Fitting a minibinder to phage tail assembly chaperone G

The surface covered here, on phage tail assembly chaperone G from Staphylococcaceae, is a helical stretch and the loop that follows it. Hydrophobic side chains line it, with lysine and arginines close by. A 68-residue minibinder lies against it using its second and third helices.

The target sequence: MSKSITLTNQNGEQKRYHRNNIKGRQAKKGVRLSLRISALSQSTRPEDIEKVEDYLDQAEEFIVKDLYGNQFTMDEFLDGIDGNNYLEFLMLQLTGSDEDAGKGL

The starting binder: SAIYIVKRILELAKEQGSNPYTFAAVIEALPALIESLQEEGKKNGTEDEVQDEIDKIVDLFDDYLDEQ

Computed backbone of the complex, before any changes:
């Protein structure tokens, strides 16, 4: 499960933020959002496209406010991640995955 | 069918109770299954039917989460 996020600021500096614990409610919401985004990500149906945009907005808010407790603003989050890897980065945070070896089981 | 596979996975997970390793395994397995179904739908030209099946899989998983 992910316990940190690294964001790049306007000066090109990387800052790493931590969260200590995930509660069961947070884990369930993160997994539910990640699954719903995955389920719709390749659909071309117009109604699914609108749904996935709404789920992405919910996921962004969940990460900034619920997971990281507003240690950074929404703008700092959205501007601090690589746009070419936005979805992959988002999904790693929702599922608690981290490239660090430090999965804190 | 994929729905049957999901039901079997969730039945096995329920036998493990609140085991965090079992929960992690379920979390990892469902996205991979969904991606495989999406690829199959593209290959066969059955994207709409596959999406309907995926929607049912998400519903089954929501029920599993509510029971945990």
């Amino acid at each position: 499960m992910s316990k940190s996020i690294t964001l790049t600021n306007q000066n090109g500096e990387q800052k790493r933020y931590h969260r200590n614990n995930i509660k069961g409610r947070q884990a369930k919401k993160g997994v539910r959002l990640s699954l719903r985004i995955s389920a719709l990500s390749q659909s071309t149906r117009p109604e699914d496209i609108e749904k996935v945009e709404d789920y992405l907005d919910q996921a962004e808010e969940f990460i900034v406010k619920d997971l990281y407790g507003n240690q950074f603003t929404m703008d700092e989050f959205l501007d601090g991640i690589d746009g070419n890897n936005y979805l992959e980065f988002l999904m790693l945070q929702l599922t608690g995955s981290d490239e660090d070896a430090g999965k804190g089981l | 069918s994929a729905i049957y596979i999901v039901k079997r996975i969730l039945e096995l997970a329920k036998e493990q109770g609140s085991n965090p390793y079992t929960f992690a395994a379920v979390i990892e397995a469902l996205p991979a299954l969904i991606e495989s179904l999406q690829e199959e739908g593209k290959k066969n030209g059955t994207e709409d039917e596959v999406q309907d099946e995926i929607d049912k899989i998400v519903d089954l998983f929501d029920d599993y989460l509510d029971e945990q």

All structures and binding outcomes here are computational estimates, and none has been measured. Each mutant is built from the incumbent, the best design so far, and compared with it. Changes are always to the binder.

The first mutant combines Q51->L and F61->Y in helix 3, and predicted affinity falls. Q51 hydrogen bonds to the backbone of target A39, while F61 rests against target V31 and L35. The mutant has no reliable modelled pose, but leucine cannot make that side-chain bond, and tyrosine may bring a hydroxyl into a greasy spot.

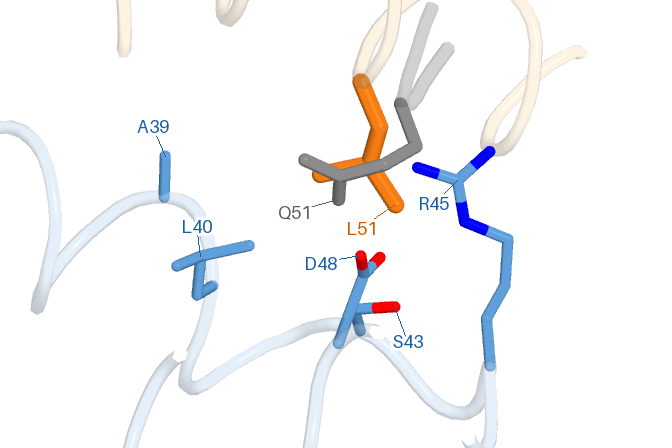
Q51->L near target A39, S43 and R45, with the old side chain gray, the new one orange and target residues blue. These views use one predicted model apiece and draw its polar contacts as dashes; the text counts only contacts that most of the models share.

With Q51->N and I54->E, both in helix 3, predicted affinity also drops. No dependable pose emerges. Asparagine may be too short to reach the backbone of target A39, and glutamate puts a charge where I54 covered that alanine.

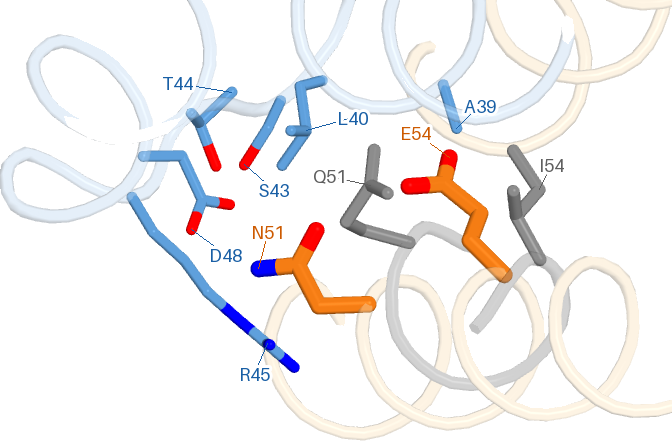
Q51->N and I54->E beside target A39, S43 and R45.

Next come Q38->Y in helix 2 and Q51->Y, I54->K and L65->W in helix 3. Predicted affinity falls. The original residues hold the target from K28 to R45, with both glutamines bonding to its backbone. The new placement is too uncertain to single out a cause.

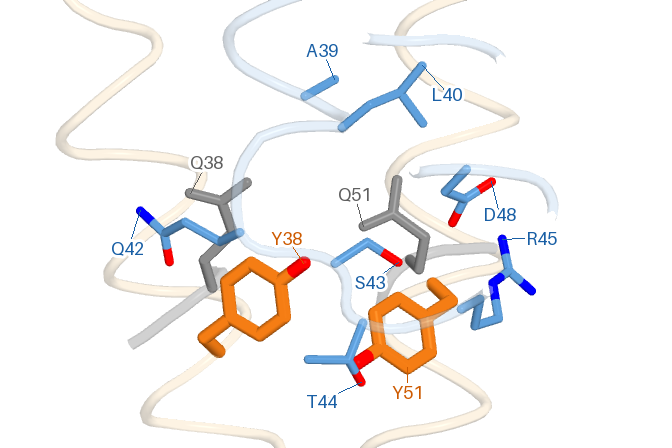
Q51->Y and Q38->Y near target A39, Q42 and R45.

Q38->R alone leaves predicted affinity about level. Arginine keeps glutamine's hydrogen bond to the backbone of target S38 and its contact with Q42, and adds a bond to the A39 backbone. Binder V58, meanwhile, loses target L35. The incumbent stays.

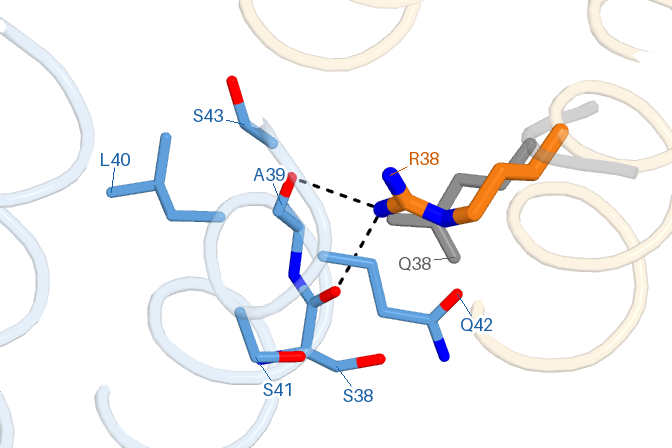
Q38->R alongside target S38, A39 and Q42.

Pairing D52->G with F61->R in helix 3 lowers predicted affinity. Glycine gives up a salt bridge to target R45, and arginine puts a charge where phenylalanine met target V31 and L35. Either could hurt, though the pose is unresolved.

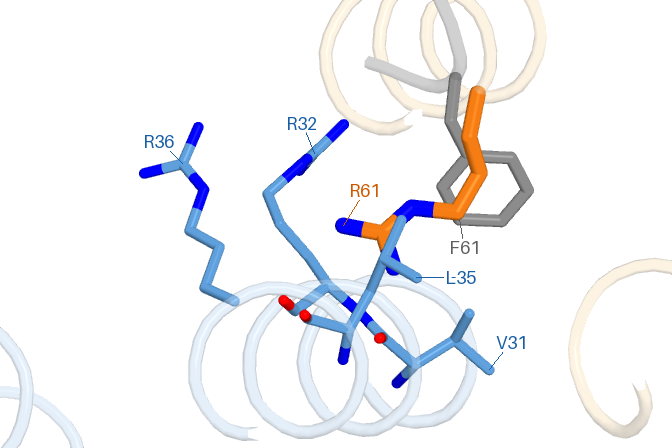
F61->R laid onto the earlier design's pose, near target V31, R32 and L35.

Predicted affinity falls for Y21->L and K42->N in helix 2 together with Q51->W and F61->W. Y21 has no steady target contact, but K42 hydrogen bonds to target Q42. The tryptophans may crowd the sites around target A39 and L35, although there is no trustworthy pose to check.

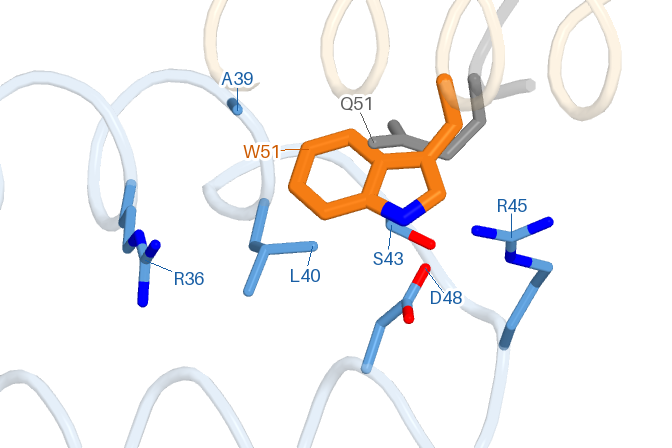
Q51->W laid onto the earlier design's pose, near target A39, S43 and R45.

The mutant carrying I34->A in helix 2, plus Q51->G, F61->L and L65->P, has lower predicted affinity and no settled pose. Shrinking I34 and F61 plausibly uncovers target L35. Glycine and proline may also unsettle helix 3, where L65 makes a backbone hydrogen bond with target K28.

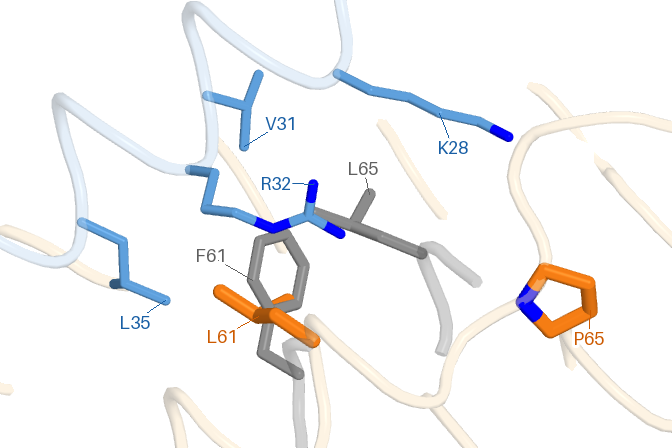
F61->L and L65->P laid onto the earlier design's pose, near target K28, V31 and L35.

F23->L in helix 2 makes little difference to predicted affinity and is not kept. Neither side chain touches the target steadily. Elsewhere, binder P31 and I34 pick up target L35 and A39 respectively, while binder V58 lets go of L35.

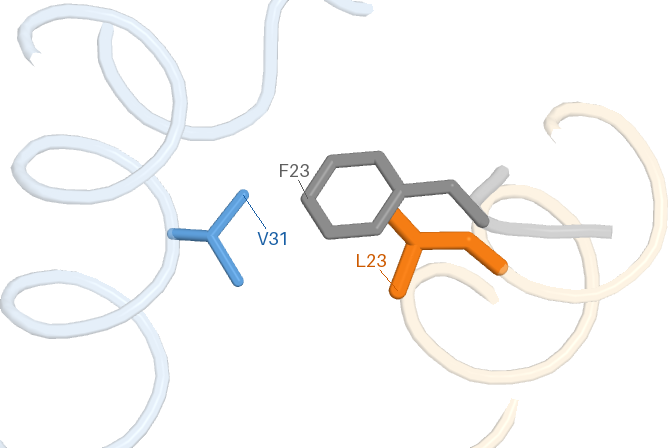
F23->L near target V31.

With I27->Y in helix 2 and I54->M, predicted affinity rises, giving a new incumbent. Tyrosine keeps isoleucine's contact with target V31, whereas methionine only grazes target A39. The neighbouring contacts shift just as they did with F23->L, so they explain little. The ring's broader surface may help, but neither change is tested alone.

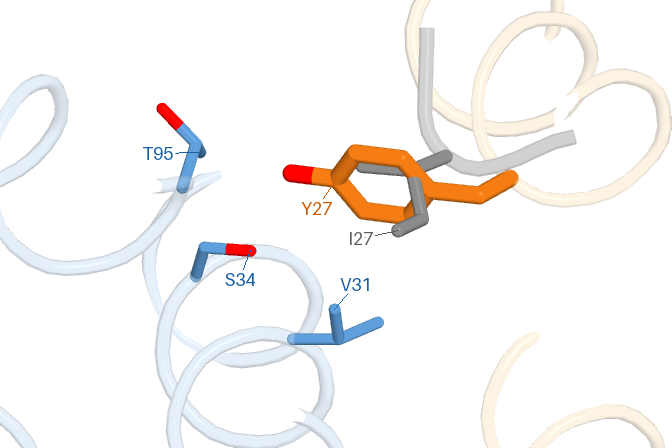
I27->Y beside target V31, S34 and T95.

D59->I and F61->I, in helix 3, bring predicted affinity down and leave the pose uncertain. The first removes a salt bridge that D59 makes with target R36 in the incumbent. The second stays hydrophobic but may cover target V31 and L35 less well than a ring.

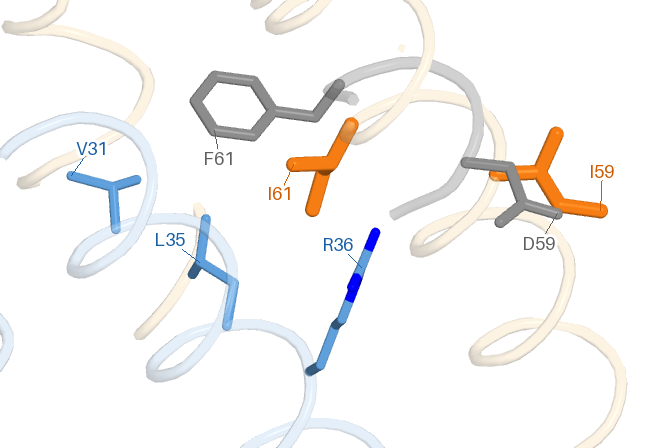
F61->I and D59->I near target V31, L35 and R36.

Then A24->Y and A29->R in helix 2 join V50->A and M54->I in helix 3. Predicted affinity rises sharply, and all four are carried forward. Where alanine made no steady contact, Y24 reaches target A27 and V31, and binder F23 now meets target A27, K28 and V31. The restored I54 sits against target A39 again. Positions 29 and 50 stay off the interface, and binder P31, D48 and V58 shed some packing. A wider hydrophobic footprint is a likely explanation, though the credit cannot be divided.

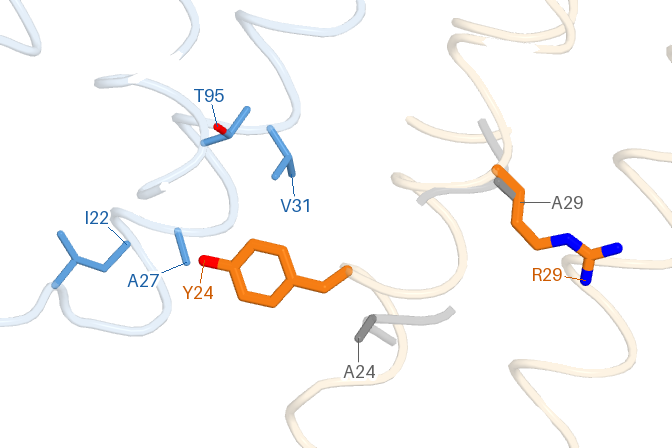
A24->Y and A29->R, with target A27, V31 and T95.

On this new background, Q38->R again leaves predicted affinity essentially unchanged. Glutamine's hydrogen bonds to target Q42 and the S38 backbone give way to one with the A39 backbone, and binder K42 loses its bond to Q42. The trade looks roughly even, and glutamine stays.

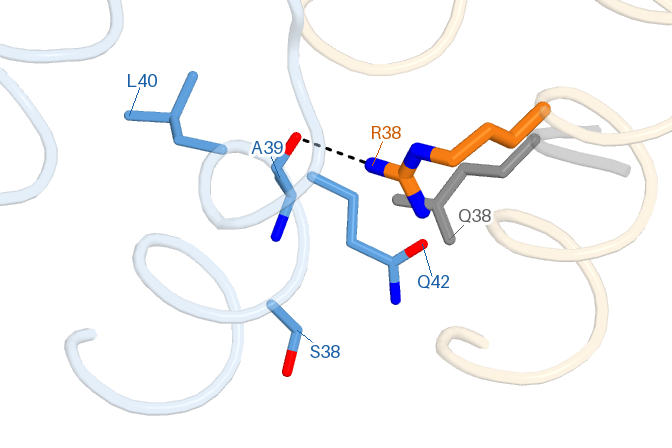
Q38->R next to target S38, A39 and Q42.

P31->L in helix 2 raises predicted affinity and joins the incumbent. Proline has no steady contact at this stage, while leucine nestles against target L35. Binder P20, Y24 and L65 also gain target A27, T95 and K28 respectively, although binder F23 loses V31 and V58 loses L35. Leucine probably covers L35 better, and replacing proline may steady the helix too.

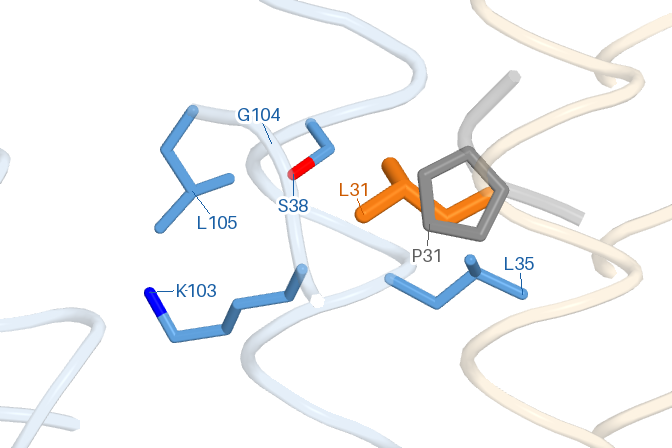
P31->L near target L35 and S38.

Predicted affinity falls with L65->Y, near the end of helix 3. Tyrosine still touches target K28 and R32 and bonds to the backbone of K29, but leucine's contact with V31 and its backbone bond to K28 are gone. Binder P20 and F23 also leave target A27, and Y24 leaves T95. The ring may be nudging the binder out of position.

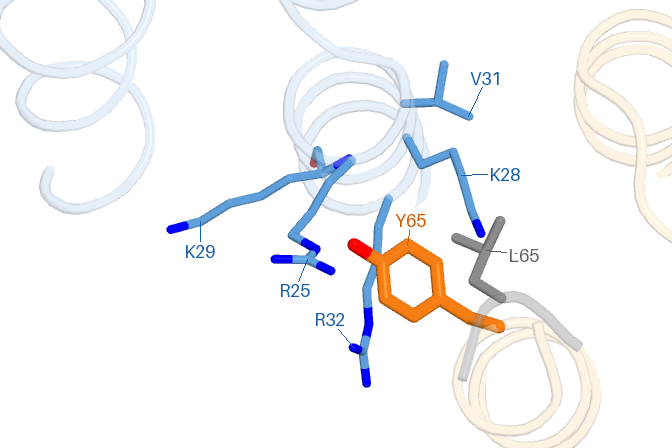
L65->Y among target K28, K29, V31 and R32.

Combining Q51->T with D62->W in helix 3 reduces predicted affinity. Threonine stays beside target R45 but loses the bond to the A39 backbone. Tryptophan lies against target R32, R36 and Y55, at the cost of aspartate's salt bridges to both arginines. The added packing apparently fails to repay the polar losses.

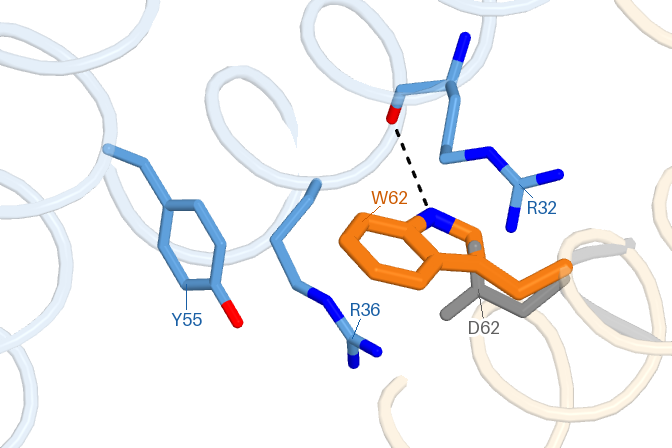
D62->W beside target R32, R36 and Y55.

For L31->I with D48->Y, predicted affinity declines. Isoleucine still touches target L35. Tyrosine, early in helix 3, leans on target R45 but lacks aspartate's salt bridge and backbone hydrogen bond to it. That loss is a plausible cause, though isoleucine's branched shape may also fit less well.

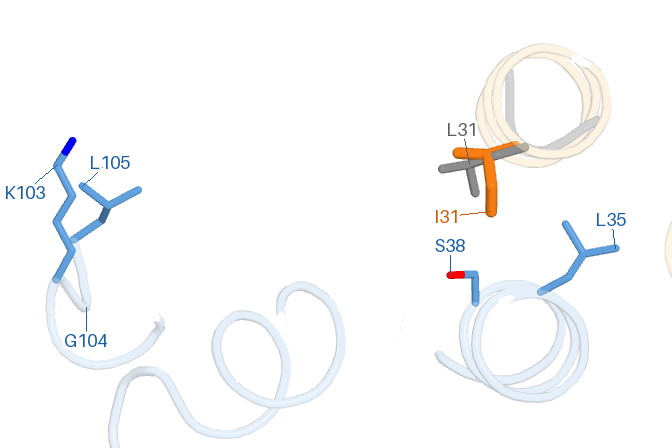
L31->I near target L35 and S38.

F23->S and E28->A in helix 2, with Q51->M and D66->L in helix 3, send predicted affinity steeply down. Serine loses the ring's contacts with target A27 and K28, and leucine drops the salt bridge to target R32. Methionine touches target L40, S43 and R45 but forfeits the A39 backbone bond. Position 28 makes no steady contact either way. Losses spread across the interface probably add up.

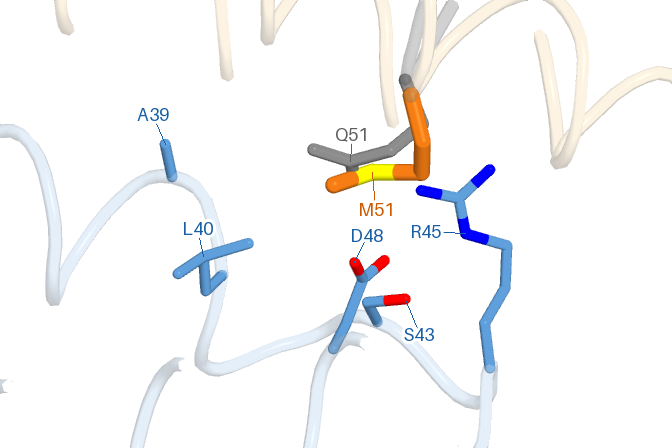
Q51->M near target A39, L40, S43 and R45.

The best design is therefore the one produced by P31->L. It differs from the start by A24->Y, I27->Y, A29->R, P31->L and V50->A, with a confidently modelled interface and far higher predicted affinity.

Its sequence: SAIYIVKRILELAKEQGSNPYTFYAVYERLLALIESLQEEGKKNGTEDEAQDEIDKIVDLFDDYLDEQ

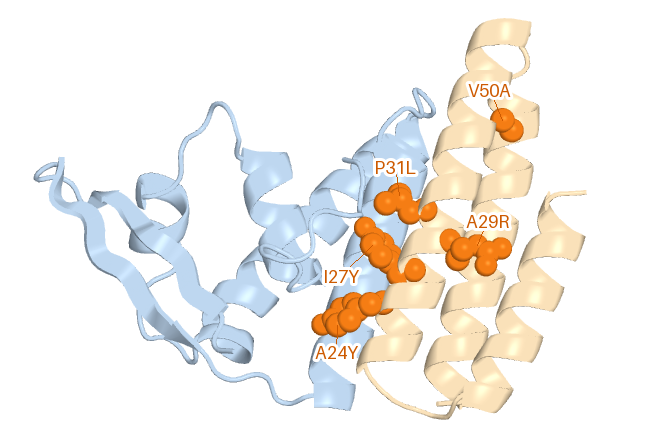
The final complex, with the target pale blue, the binder pale orange and side chains that differ from the start as orange spheres.

Against this target, the predictions favor broad hydrophobic cover over A27, V31, L35 and A39. In binder helix 2, that means rings at F23, Y24 and Y27, the last also hydrogen bonding to target S34, and aliphatic side chains at L30, L31 and I34. Helix 3 completes the cover with I54, F61 and L65.

Around that patch, they favor acids facing the target's arginines: binder D48, D52 and D55 at R45, D62 at R32 and R36, and D66 at R32. Binder position 38 takes glutamine or arginine for bonding to the target backbone, and Q51 does similar work at A39.

The predictions discourage trading those acids for uncharged residues, putting a bulky ring at binder position 65, or replacing Q51 or F61. Every mutant that alters either of those two has lower predicted affinity, though always with other changes alongside.